The target was an HNHc domain containing protein, with this sequence: MRKREKEYLSKVADIGCIICYRLGYAGTPAEIHHIRGLGLGMGVRNSHDNVIPLCPEHHRGTSAGYHGMGRKAWEKKHETTEQQLLEQVKEMLNDEEIESS

The starting antibody Fv, numbered sequentially along its heavy (H:) and light (L:) chains, was: VH: QVQLLESGGKLVKPGGSLRLSCAASGFTFDFYFLIWIRQAPGKGLEWISYISVDENNIIYADSLMGRFTISRDNAKNSLYLQMNSLRTEDTAVYYCARKRFSAVPSGFNYRIFVHWGQGTLVTVSS VL: DIVMTQSPLSLPVTPGEPASISCRSSQSLLSSNGSNRVEWYLQKPGQSPQLLIYLGSRRASGVPDRFSGSGSGTDFTLKISRVEAEDAGVYYCMQNLQYPHTFGGGTKVEIK

In silico complex, binder last:
Amino acid sequence: MRKREKEYLSKVADIGCIICYRLGYAGTPAEIHHIRGLGLGMGVRNSHDNVIPLCPEHHRGTSAGYHGMGRKAWEKKHETTEQQLLEQVKEMLNDEEIESS
Amino acid sequence: QVQLLESGGKLVKPGGSLRLSCAASGFTFDFYFLIWIRQAPGKGLEWISYISVDENNIIYADSLMGRFTISRDNAKNSLYLQMNSLRTEDTAVYYCARKRFSAVPSGFNYRIFVHWGQGTLVTVSS
Amino acid sequence: DIVMTQSPLSLPVTPGEPASISCRSSQSLLSSNGSNRVEWYLQKPGQSPQLLIYLGSRRASGVPDRFSGSGSGTDFTLKISRVEAEDAGVYYCMQNLQYPHTFGGGTKVEIK
């Protein structure tokens, strides 16, 4: 994995849990979740940038977590989609990149 | 480009009501916390309220004593502040603001007030 | 609520000279991961506030390096190494460790 790709994952993790953010709680420590619902065609490599940050509860927990509930139930519970959350993460990081330049 | 434009400030009598609006453009409105901040003439800044993206987490400064209601309409890209039982000490310029996360290497997110509106003046006077 | 106390209230400065503004909090602003949750803002006459410093010591994008922040825990300082005419305005510290986020009372920097 390239150095630039590792730096991107660190920036994503530093956002904190994106579900907690949407609930009004910023700064919840997060792990990297590789999203699965993009519908990429055969032969298209999934980008290393298709990641969102989730805390352990929202990533792996039984009552509120992606892996505990499965994608469809999780998206229904949180009233959003993996794709919408990915778009949110990318926009939030673009704000920082504009400021940094 | 990110723009926030407050409106609705005017002269009202004590005990009156007023609704402020903040029109947003240049960003995906549904992705961000939105905040009201005020500044009384010749005084410092006072954070007064915020509303979460999903509208389910709302916090007010204790000084408001339940008299104000923040709301948002994500379909109209608009933030609102309903002010009731107005008092002379509510006289201020009211700003809406959007925070940005700064992703810093220490493994936590960080909120920065990056985009502020121009403000709208509310005057409460008999 | 966390009280933020700034000093001085007014700071007249000759162009080219340094300036120093103090901010003291009623409780530690050091988060569990070692970050100081304090920001500094400048409000120029007739303008909305603009961010200068975040996390106690990091300059926001586009802020000249003559601005620096320091301190830890409860005591924080903003320094301007060589004040310029455009630095006039009211400076505020703000804590974002806990809600409600609270501001200091402001320090008016005047250019003599």

All structures and binding outcomes here were computed predictions, and none was checked by experiment.

Step 1 combined H:F31W in CDR-H1, H:N57G in CDR-H2 and H:F108L in CDR-H3. The starting design, which served as the first parent, could not be placed reliably on the target, so the old residues had no assignable contacts. The variant was a poorer predicted binder. Its placement was also uncertain, and the loss could not be traced to any one substitution.

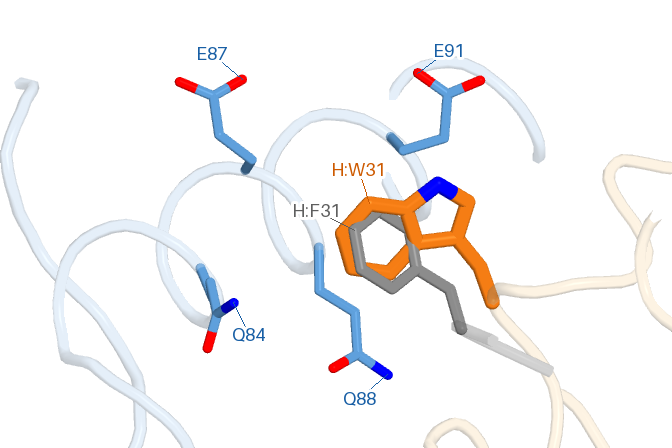
H:F31W is shown with target Gln84, Glu87, Gln88 and Glu91, with the old side chain in gray, the new one in orange and the target's residues in blue. The close-ups each come from a single predicted structure, whose polar contacts are dashed; the description keeps to bonds found in a majority of the models.

Step 2, H:N109L, replaced a polar CDR-H3 residue of unknown contacts with a hydrophobic one of similar size. Predicted affinity was lower than the parent's. No dependable pose emerged to explain why.

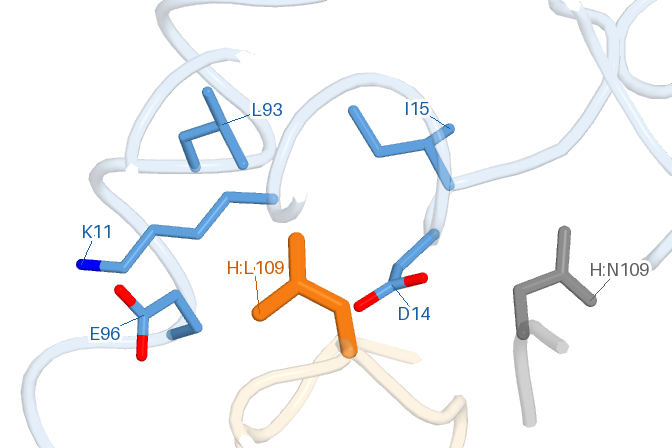
H:N109L is shown with target Lys11, Asp14, Ile15, Leu93 and Glu96.

Step 3 made H:Y32L in CDR-H1, removing an aromatic ring and hydroxyl whose partners were undefined. The substitution was predicted to be harmful. The leucine variant had no settled position on the target either, so the cause remained open.

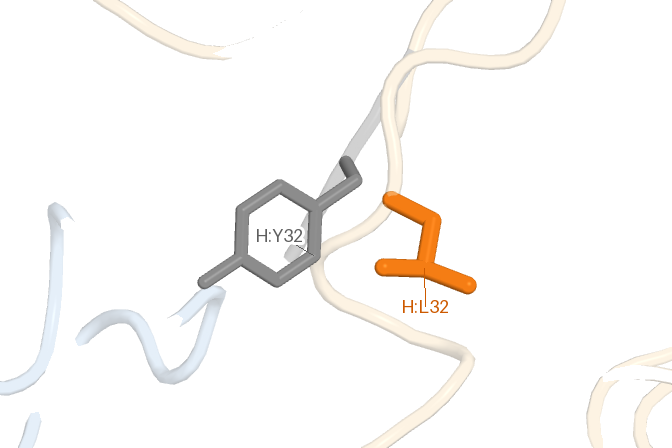
H:Y32L is shown with no target residue near enough to draw.

Step 4 grouped H:Y32R, H:S52G and H:R98I, one in each heavy-chain CDR, at positions with no established contacts. Together they made the modelled interaction weaker. They added a positive charge to CDR-H1, freed the CDR-H2 backbone and removed a charge from CDR-H3, but the binding mode stayed unresolved and these effects could not be separated.

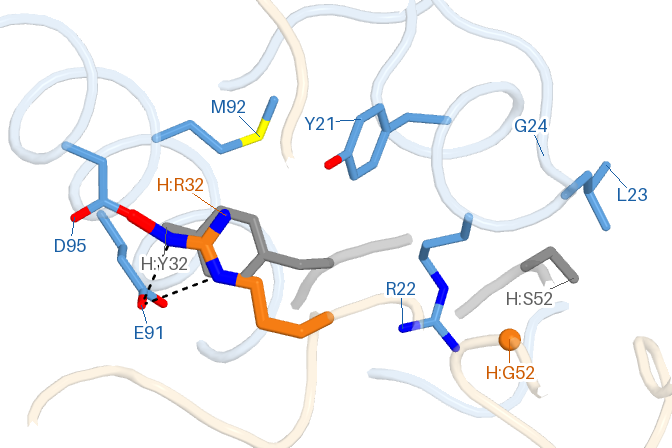
H:Y32R and H:S52G are shown with target Tyr21 through Gly24, Glu91, Met92 and Asp95.

Step 5, H:A103K, put a long, positively charged side chain in place of a CDR-H3 alanine whose surroundings were uncertain. The result was a poorer predicted binder, again without a structure reliable enough to suggest a reason.

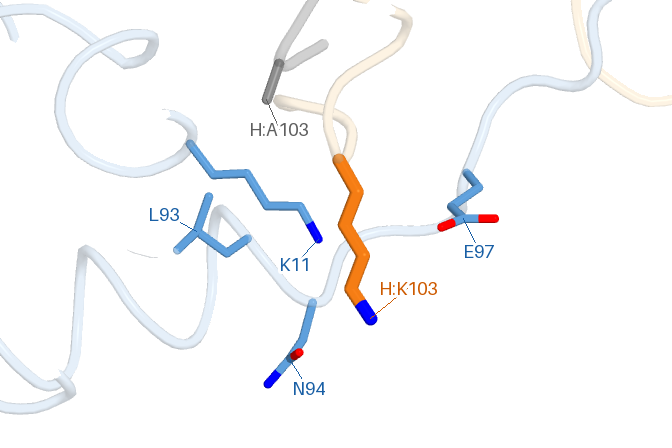
H:A103K is shown with target Lys11, Leu93, Asn94 and Glu97.

Step 6 returned to H:Asn109, still without known partners, with H:N109M. Predicted affinity fell, and the pose remained doubtful. Both leucine and methionine had now fared worse than asparagine, which hinted that a hydrophobic side chain did not suit this position in the starting loop.

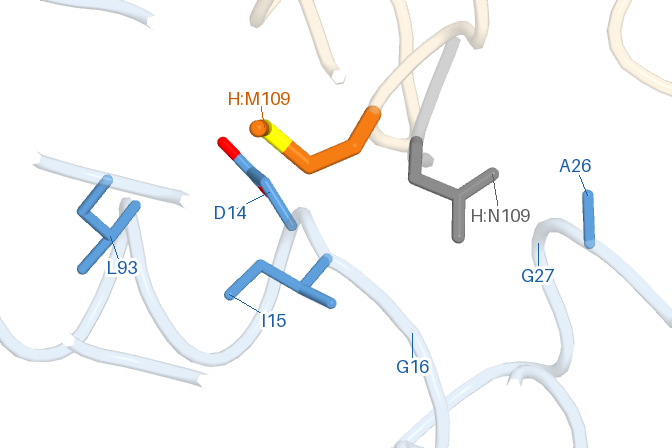
H:N109M is shown with target Asp14, Ile15, Gly16, Ala26, Gly27 and Leu93.

Step 7 made H:N57R in CDR-H2, where the asparagine had no assignable contacts. The variant was a better predicted binder and became the parent. It also adopted a credible pose, in which H:Arg57 lay against target Gly24 and Tyr25, hydrogen bonding to the Gly24 backbone and to Tyr25. Arginine is longer than asparagine and rich in hydrogen bond donors, so it probably reached this target loop and helped fix the antibody's orientation.

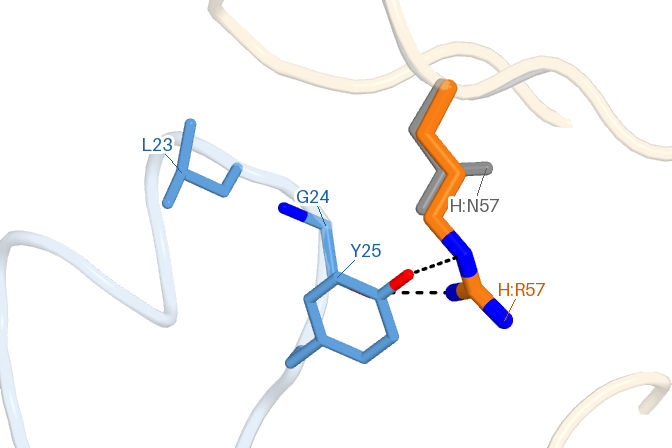
H:N57R is shown with target Leu23, Gly24 and Tyr25.

Step 8 introduced H:G107R in CDR-H3, where the glycine only grazed target Ser10 and Asp14. The modelled interaction got weaker, and the parent was kept. The arginine found no lasting partner, not even the acidic target Asp14. In this pose the loop may have had trouble accommodating a large side chain.

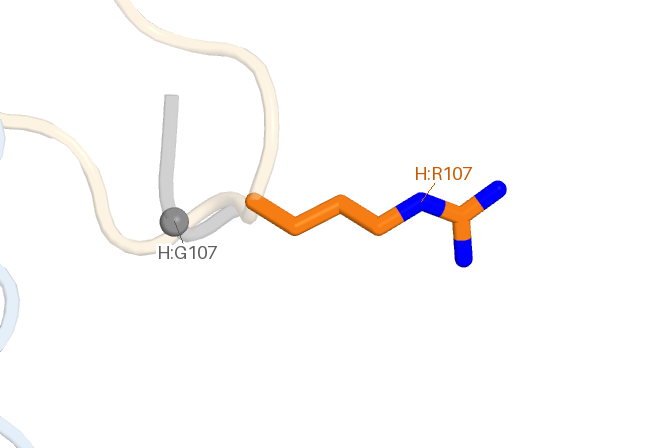
H:G107R is shown with no target residue within drawing range.

Step 9 made H:F101L in CDR-H3, where the phenylalanine rested against target Ile15, Tyr21 and Met92. The substitution was predicted to be harmless but offered no clear gain, and it was not carried forward. H:Leu101 kept the contacts with target Ile15 and Met92, lost Tyr21 and formed a backbone-to-backbone hydrogen bond with Glu97. Elsewhere, H:Tyr32 met target Met92, and L:Ser61 engaged target Glu97. Leucine apparently covered enough of the hydrophobic patch, with the new contacts perhaps offsetting the missing ring.

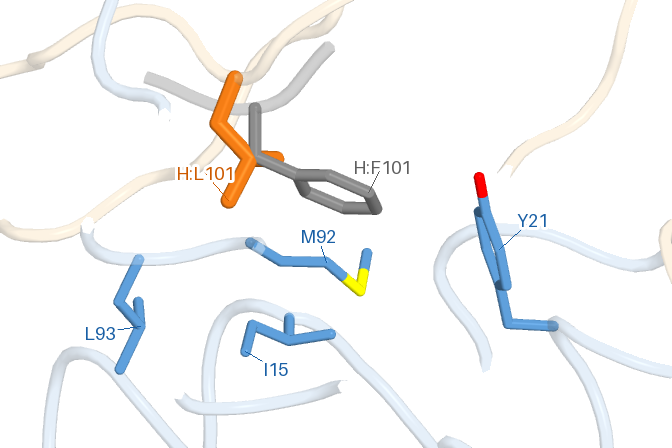
H:F101L is shown with target Ile15, Tyr21, Met92 and Leu93.

Step 10 combined H:R98D, H:R100K and H:A103I in CDR-H3. In the parent, H:Arg98 formed a salt bridge with target Asp95, H:Arg100 leaned on that aspartate and hydrogen bonded to the backbone of target Asp95 and Glu96, and H:Ala103 touched target Lys11. Predicted affinity was far higher, and the triple variant became the parent.

The antibody shifted on the target. H:Asp98 had no persistent contact, H:Lys100 merely brushed target Asp95 and Glu99, and H:Ile103 packed against target Lys11 and Glu96. H:Thr28 and H:Tyr32 each gave up a hydrogen bond to target Glu91 and bonded to Asp95, while H:Tyr32 also settled against target Met92 and H:Val53 left target Arg22. Removing the arginines may have released target Asp95 to CDR-H1, while isoleucine offered more packing surface than alanine. No substitution was tested alone, so the credit belonged to the set.

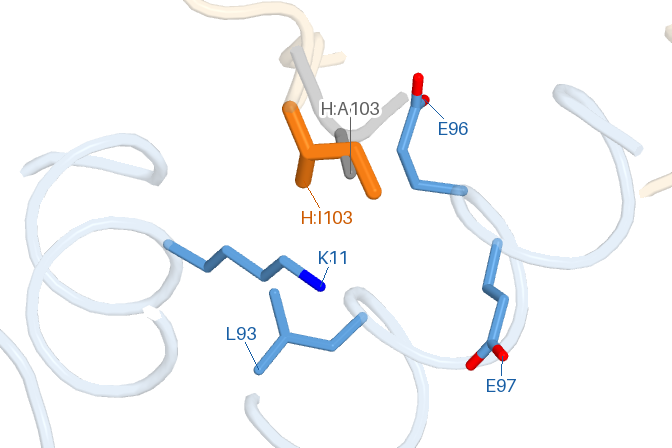
H:A103I is shown with target Lys11, Leu93, Glu96 and Glu97.

Step 11 applied H:G107R to this parent, in which the glycine had no regular contact with the target. The substitution was predicted to be helpful and was carried forward. The arginine itself still held nothing steadily, but H:Arg57 gained a hydrogen bond to the backbone of target Leu23. L:Asn33 traded its bond to the target Glu57 backbone for packing against Thr28, and L:Asn96 lost contact with target Tyr25. The benefit therefore seemed indirect. The contrast with step 8 suggested that it depended on the altered CDR-H3 or the shifted pose.

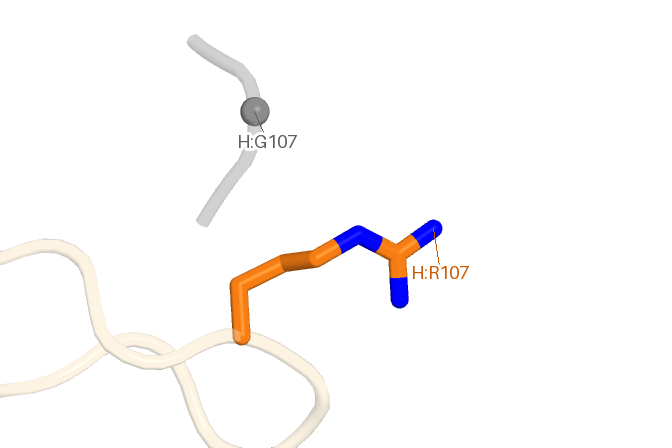
H:G107R is shown without target residues, none being close enough to draw.

Step 12, H:S106G, removed the side chain of the neighboring serine, which had no stable target partner. The modelled interaction got much weaker. The glycine made no steady contact either, but H:Phe101 moved from target Tyr21 to Glu96, H:Tyr32 picked up target Tyr21, and H:Thr28 lost a hydrogen bond to target Glu91. Glycine allows extra backbone freedom, so the serine may have been holding CDR-H3 in a shape that positioned other residues.

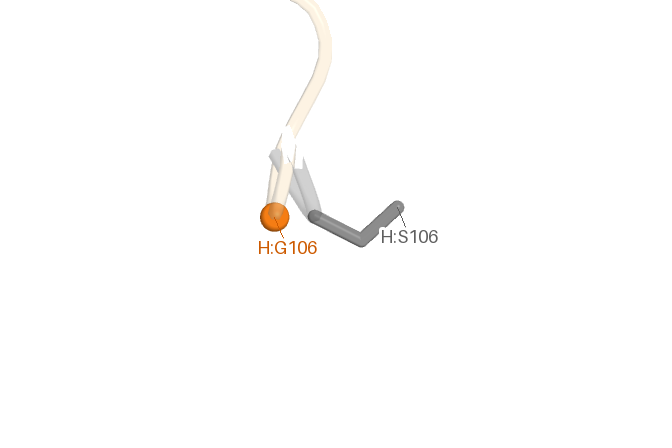
H:S106G is shown with no target residue near enough to include.

Step 13 made L:Y99T in CDR-L3. The tyrosine lay against target Tyr25 and hydrogen bonded to the backbone of target Leu23. The variant was a far poorer predicted binder. L:Thr99 scarcely reached target Tyr25, and H:Arg57 also lost its bond to target Leu23, although H:Ile103 gained contact with target Lys11. Threonine retained a hydroxyl but was probably too short to deliver it to the target backbone, and it had no ring to pack with.

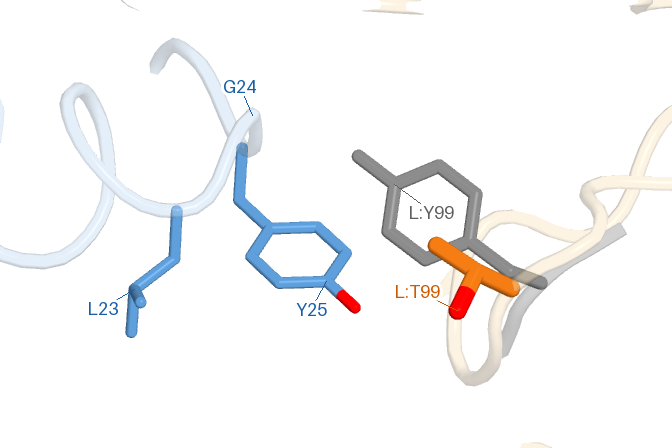
L:Y99T is shown with target Leu23, Gly24 and Tyr25.

Step 14 tested H:F101K, with the phenylalanine still seated against target Ile15, Tyr21 and Met92. Predicted affinity dropped sharply, and the antibody could no longer be placed with confidence. Since leucine had been tolerated in an earlier parent, the likely problem was less the loss of the ring than the cost of bringing a charge into a hydrophobic patch.

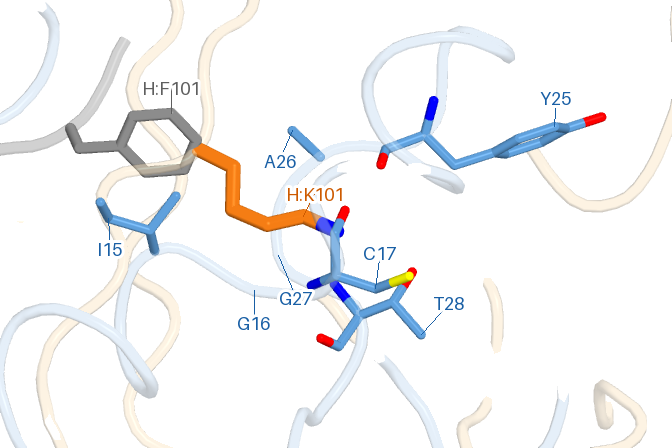
H:F101K is shown with target Ile15 through Cys17 and Tyr25 through Thr28.

Step 15 made H:Y50S in CDR-H2. The tyrosine covered target Leu23 and Gly24 and hydrogen bonded to the backbone of target Arg22 and Gly24. The substitution was predicted to be very harmful. H:Ser50 made no sustained contact, and the bond from H:Arg57 to target Leu23 disappeared. As in step 13, a short hydroxyl side chain seemed unable to replace tyrosine's reach and packing surface.

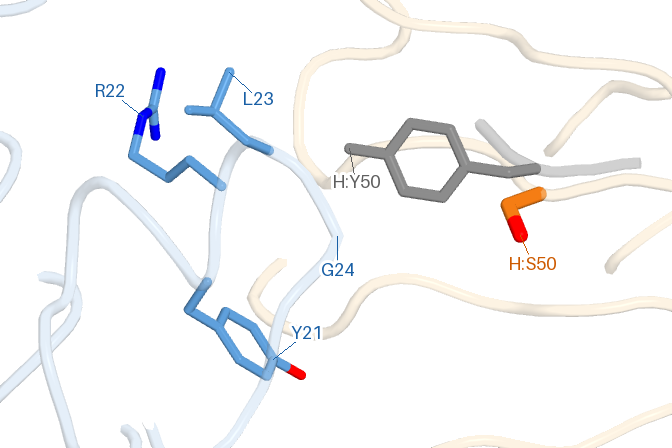
H:Y50S is shown with target Tyr21, Arg22, Leu23 and Gly24.

Step 16 introduced H:F27Q in CDR-H1, where the phenylalanine had only a glancing contact with target Asp95. This gave a much poorer predicted binder with no trustworthy pose. So slight a contact did not explain the loss. In antibodies this phenylalanine commonly packs inward and supports CDR-H1, so a polar replacement may have unsettled the loop carrying H:Thr28, H:Phe31 and H:Tyr32.

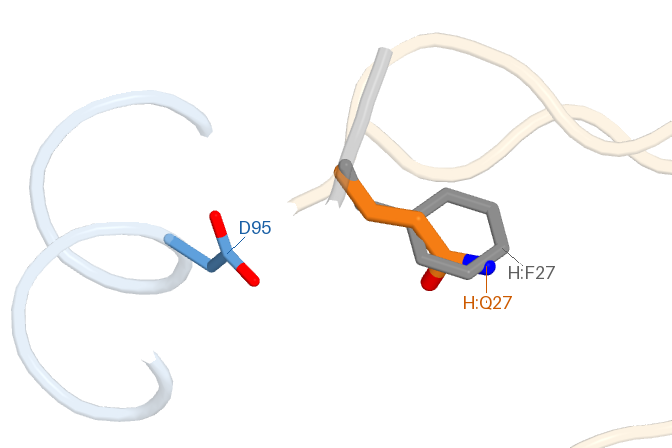
H:F27Q is shown with target Asp95.

Step 17 made H:I103R in CDR-H3, where the isoleucine packed against target Glu96 and hydrogen bonded to it through its own backbone. Predicted affinity was essentially unchanged, and the parent was retained. H:Arg103 kept the backbone bond but lost the packing and sat near the like charge of target Lys11, while H:Arg57 lost its bond to target Leu23. The surviving backbone bond and the nearby acidic residue may explain why a positive charge was tolerated here, although lysine had fared poorly in the starting design.

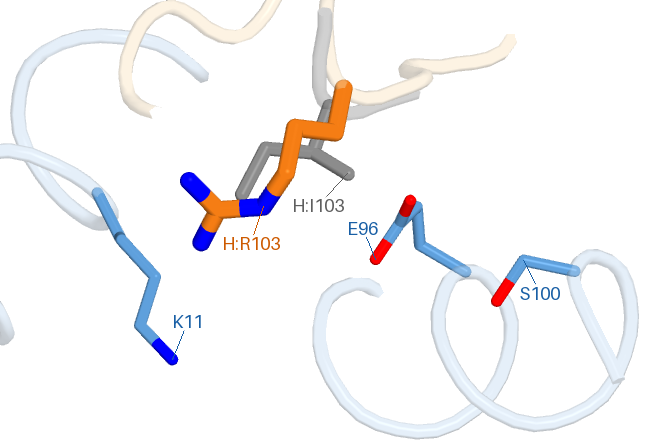
H:I103R is shown with target Lys11, Glu96 and Ser100.

The best design overall was the parent made in step 11, carrying H:N57R, H:R98D, H:R100K, H:A103I and H:G107R. It was a far better predicted binder than the starting design, with an interface modelled at moderate confidence. Its sequence was: VH: QVQLLESGGKLVKPGGSLRLSCAASGFTFDFYFLIWIRQAPGKGLEWISYISVDENRIIYADSLMGRFTISRDNAKNSLYLQMNSLRTEDTAVYYCADKKFSIVPSRFNYRIFVHWGQGTLVTVSS VL: DIVMTQSPLSLPVTPGEPASISCRSSQSLLSSNGSNRVEWYLQKPGQSPQLLIYLGSRRASGVPDRFSGSGSGTDFTLKISRVEAEDAGVYYCMQNLQYPHTFGGGTKVEIK

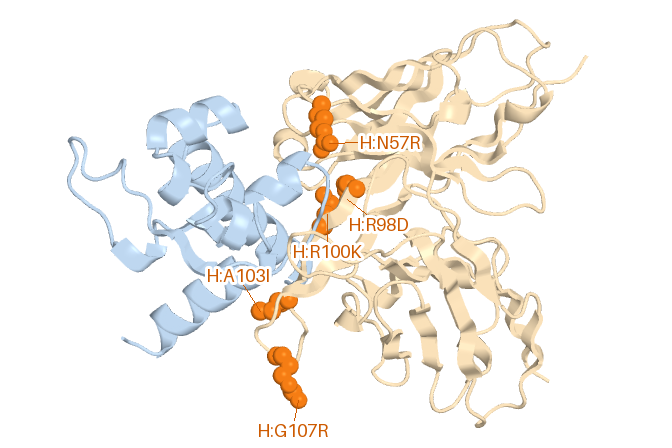
The whole final complex is shown with the target in pale blue, the binder in pale orange and the side chains that differ from the start as orange spheres.

Against this target, the predictions favored long hydrogen bonding side chains around target Arg22 through Tyr25. H:Tyr50, H:Arg57 and L:Tyr99 each reached the backbone of this stretch while packing against it, and small hydroxyl residues did not stand in for the tyrosines. The patch formed by target Ile15, Tyr21 and Met92 favored a hydrophobic residue at H:101, accepting phenylalanine or leucine.

Along the target's acidic helix, the preferred arrangement had H:Thr28 and H:Tyr32 bonding to target Asp95 and H:Ile103 against target Glu96. It arose when H:Asp98, H:Lys100 and H:Ile103 came in together, though H:103 later also accepted arginine. The model further placed H:Phe31 against target Glu87, Gln88 and Glu91, H:Tyr110 among target Lys11, Asp14, Leu93 and Glu96, and H:Asp54 in a salt bridge with target Arg22, but none of these was tested individually.

The predictions also favored residues with little or no direct contact, probably for their effect on loop shape: H:Phe27, H:Ser106 and, only after CDR-H3 had been altered, H:Arg107. They argued against lysine at H:101, glutamine at H:27, glycine at H:106, and shortening either H:Tyr50 or L:Tyr99.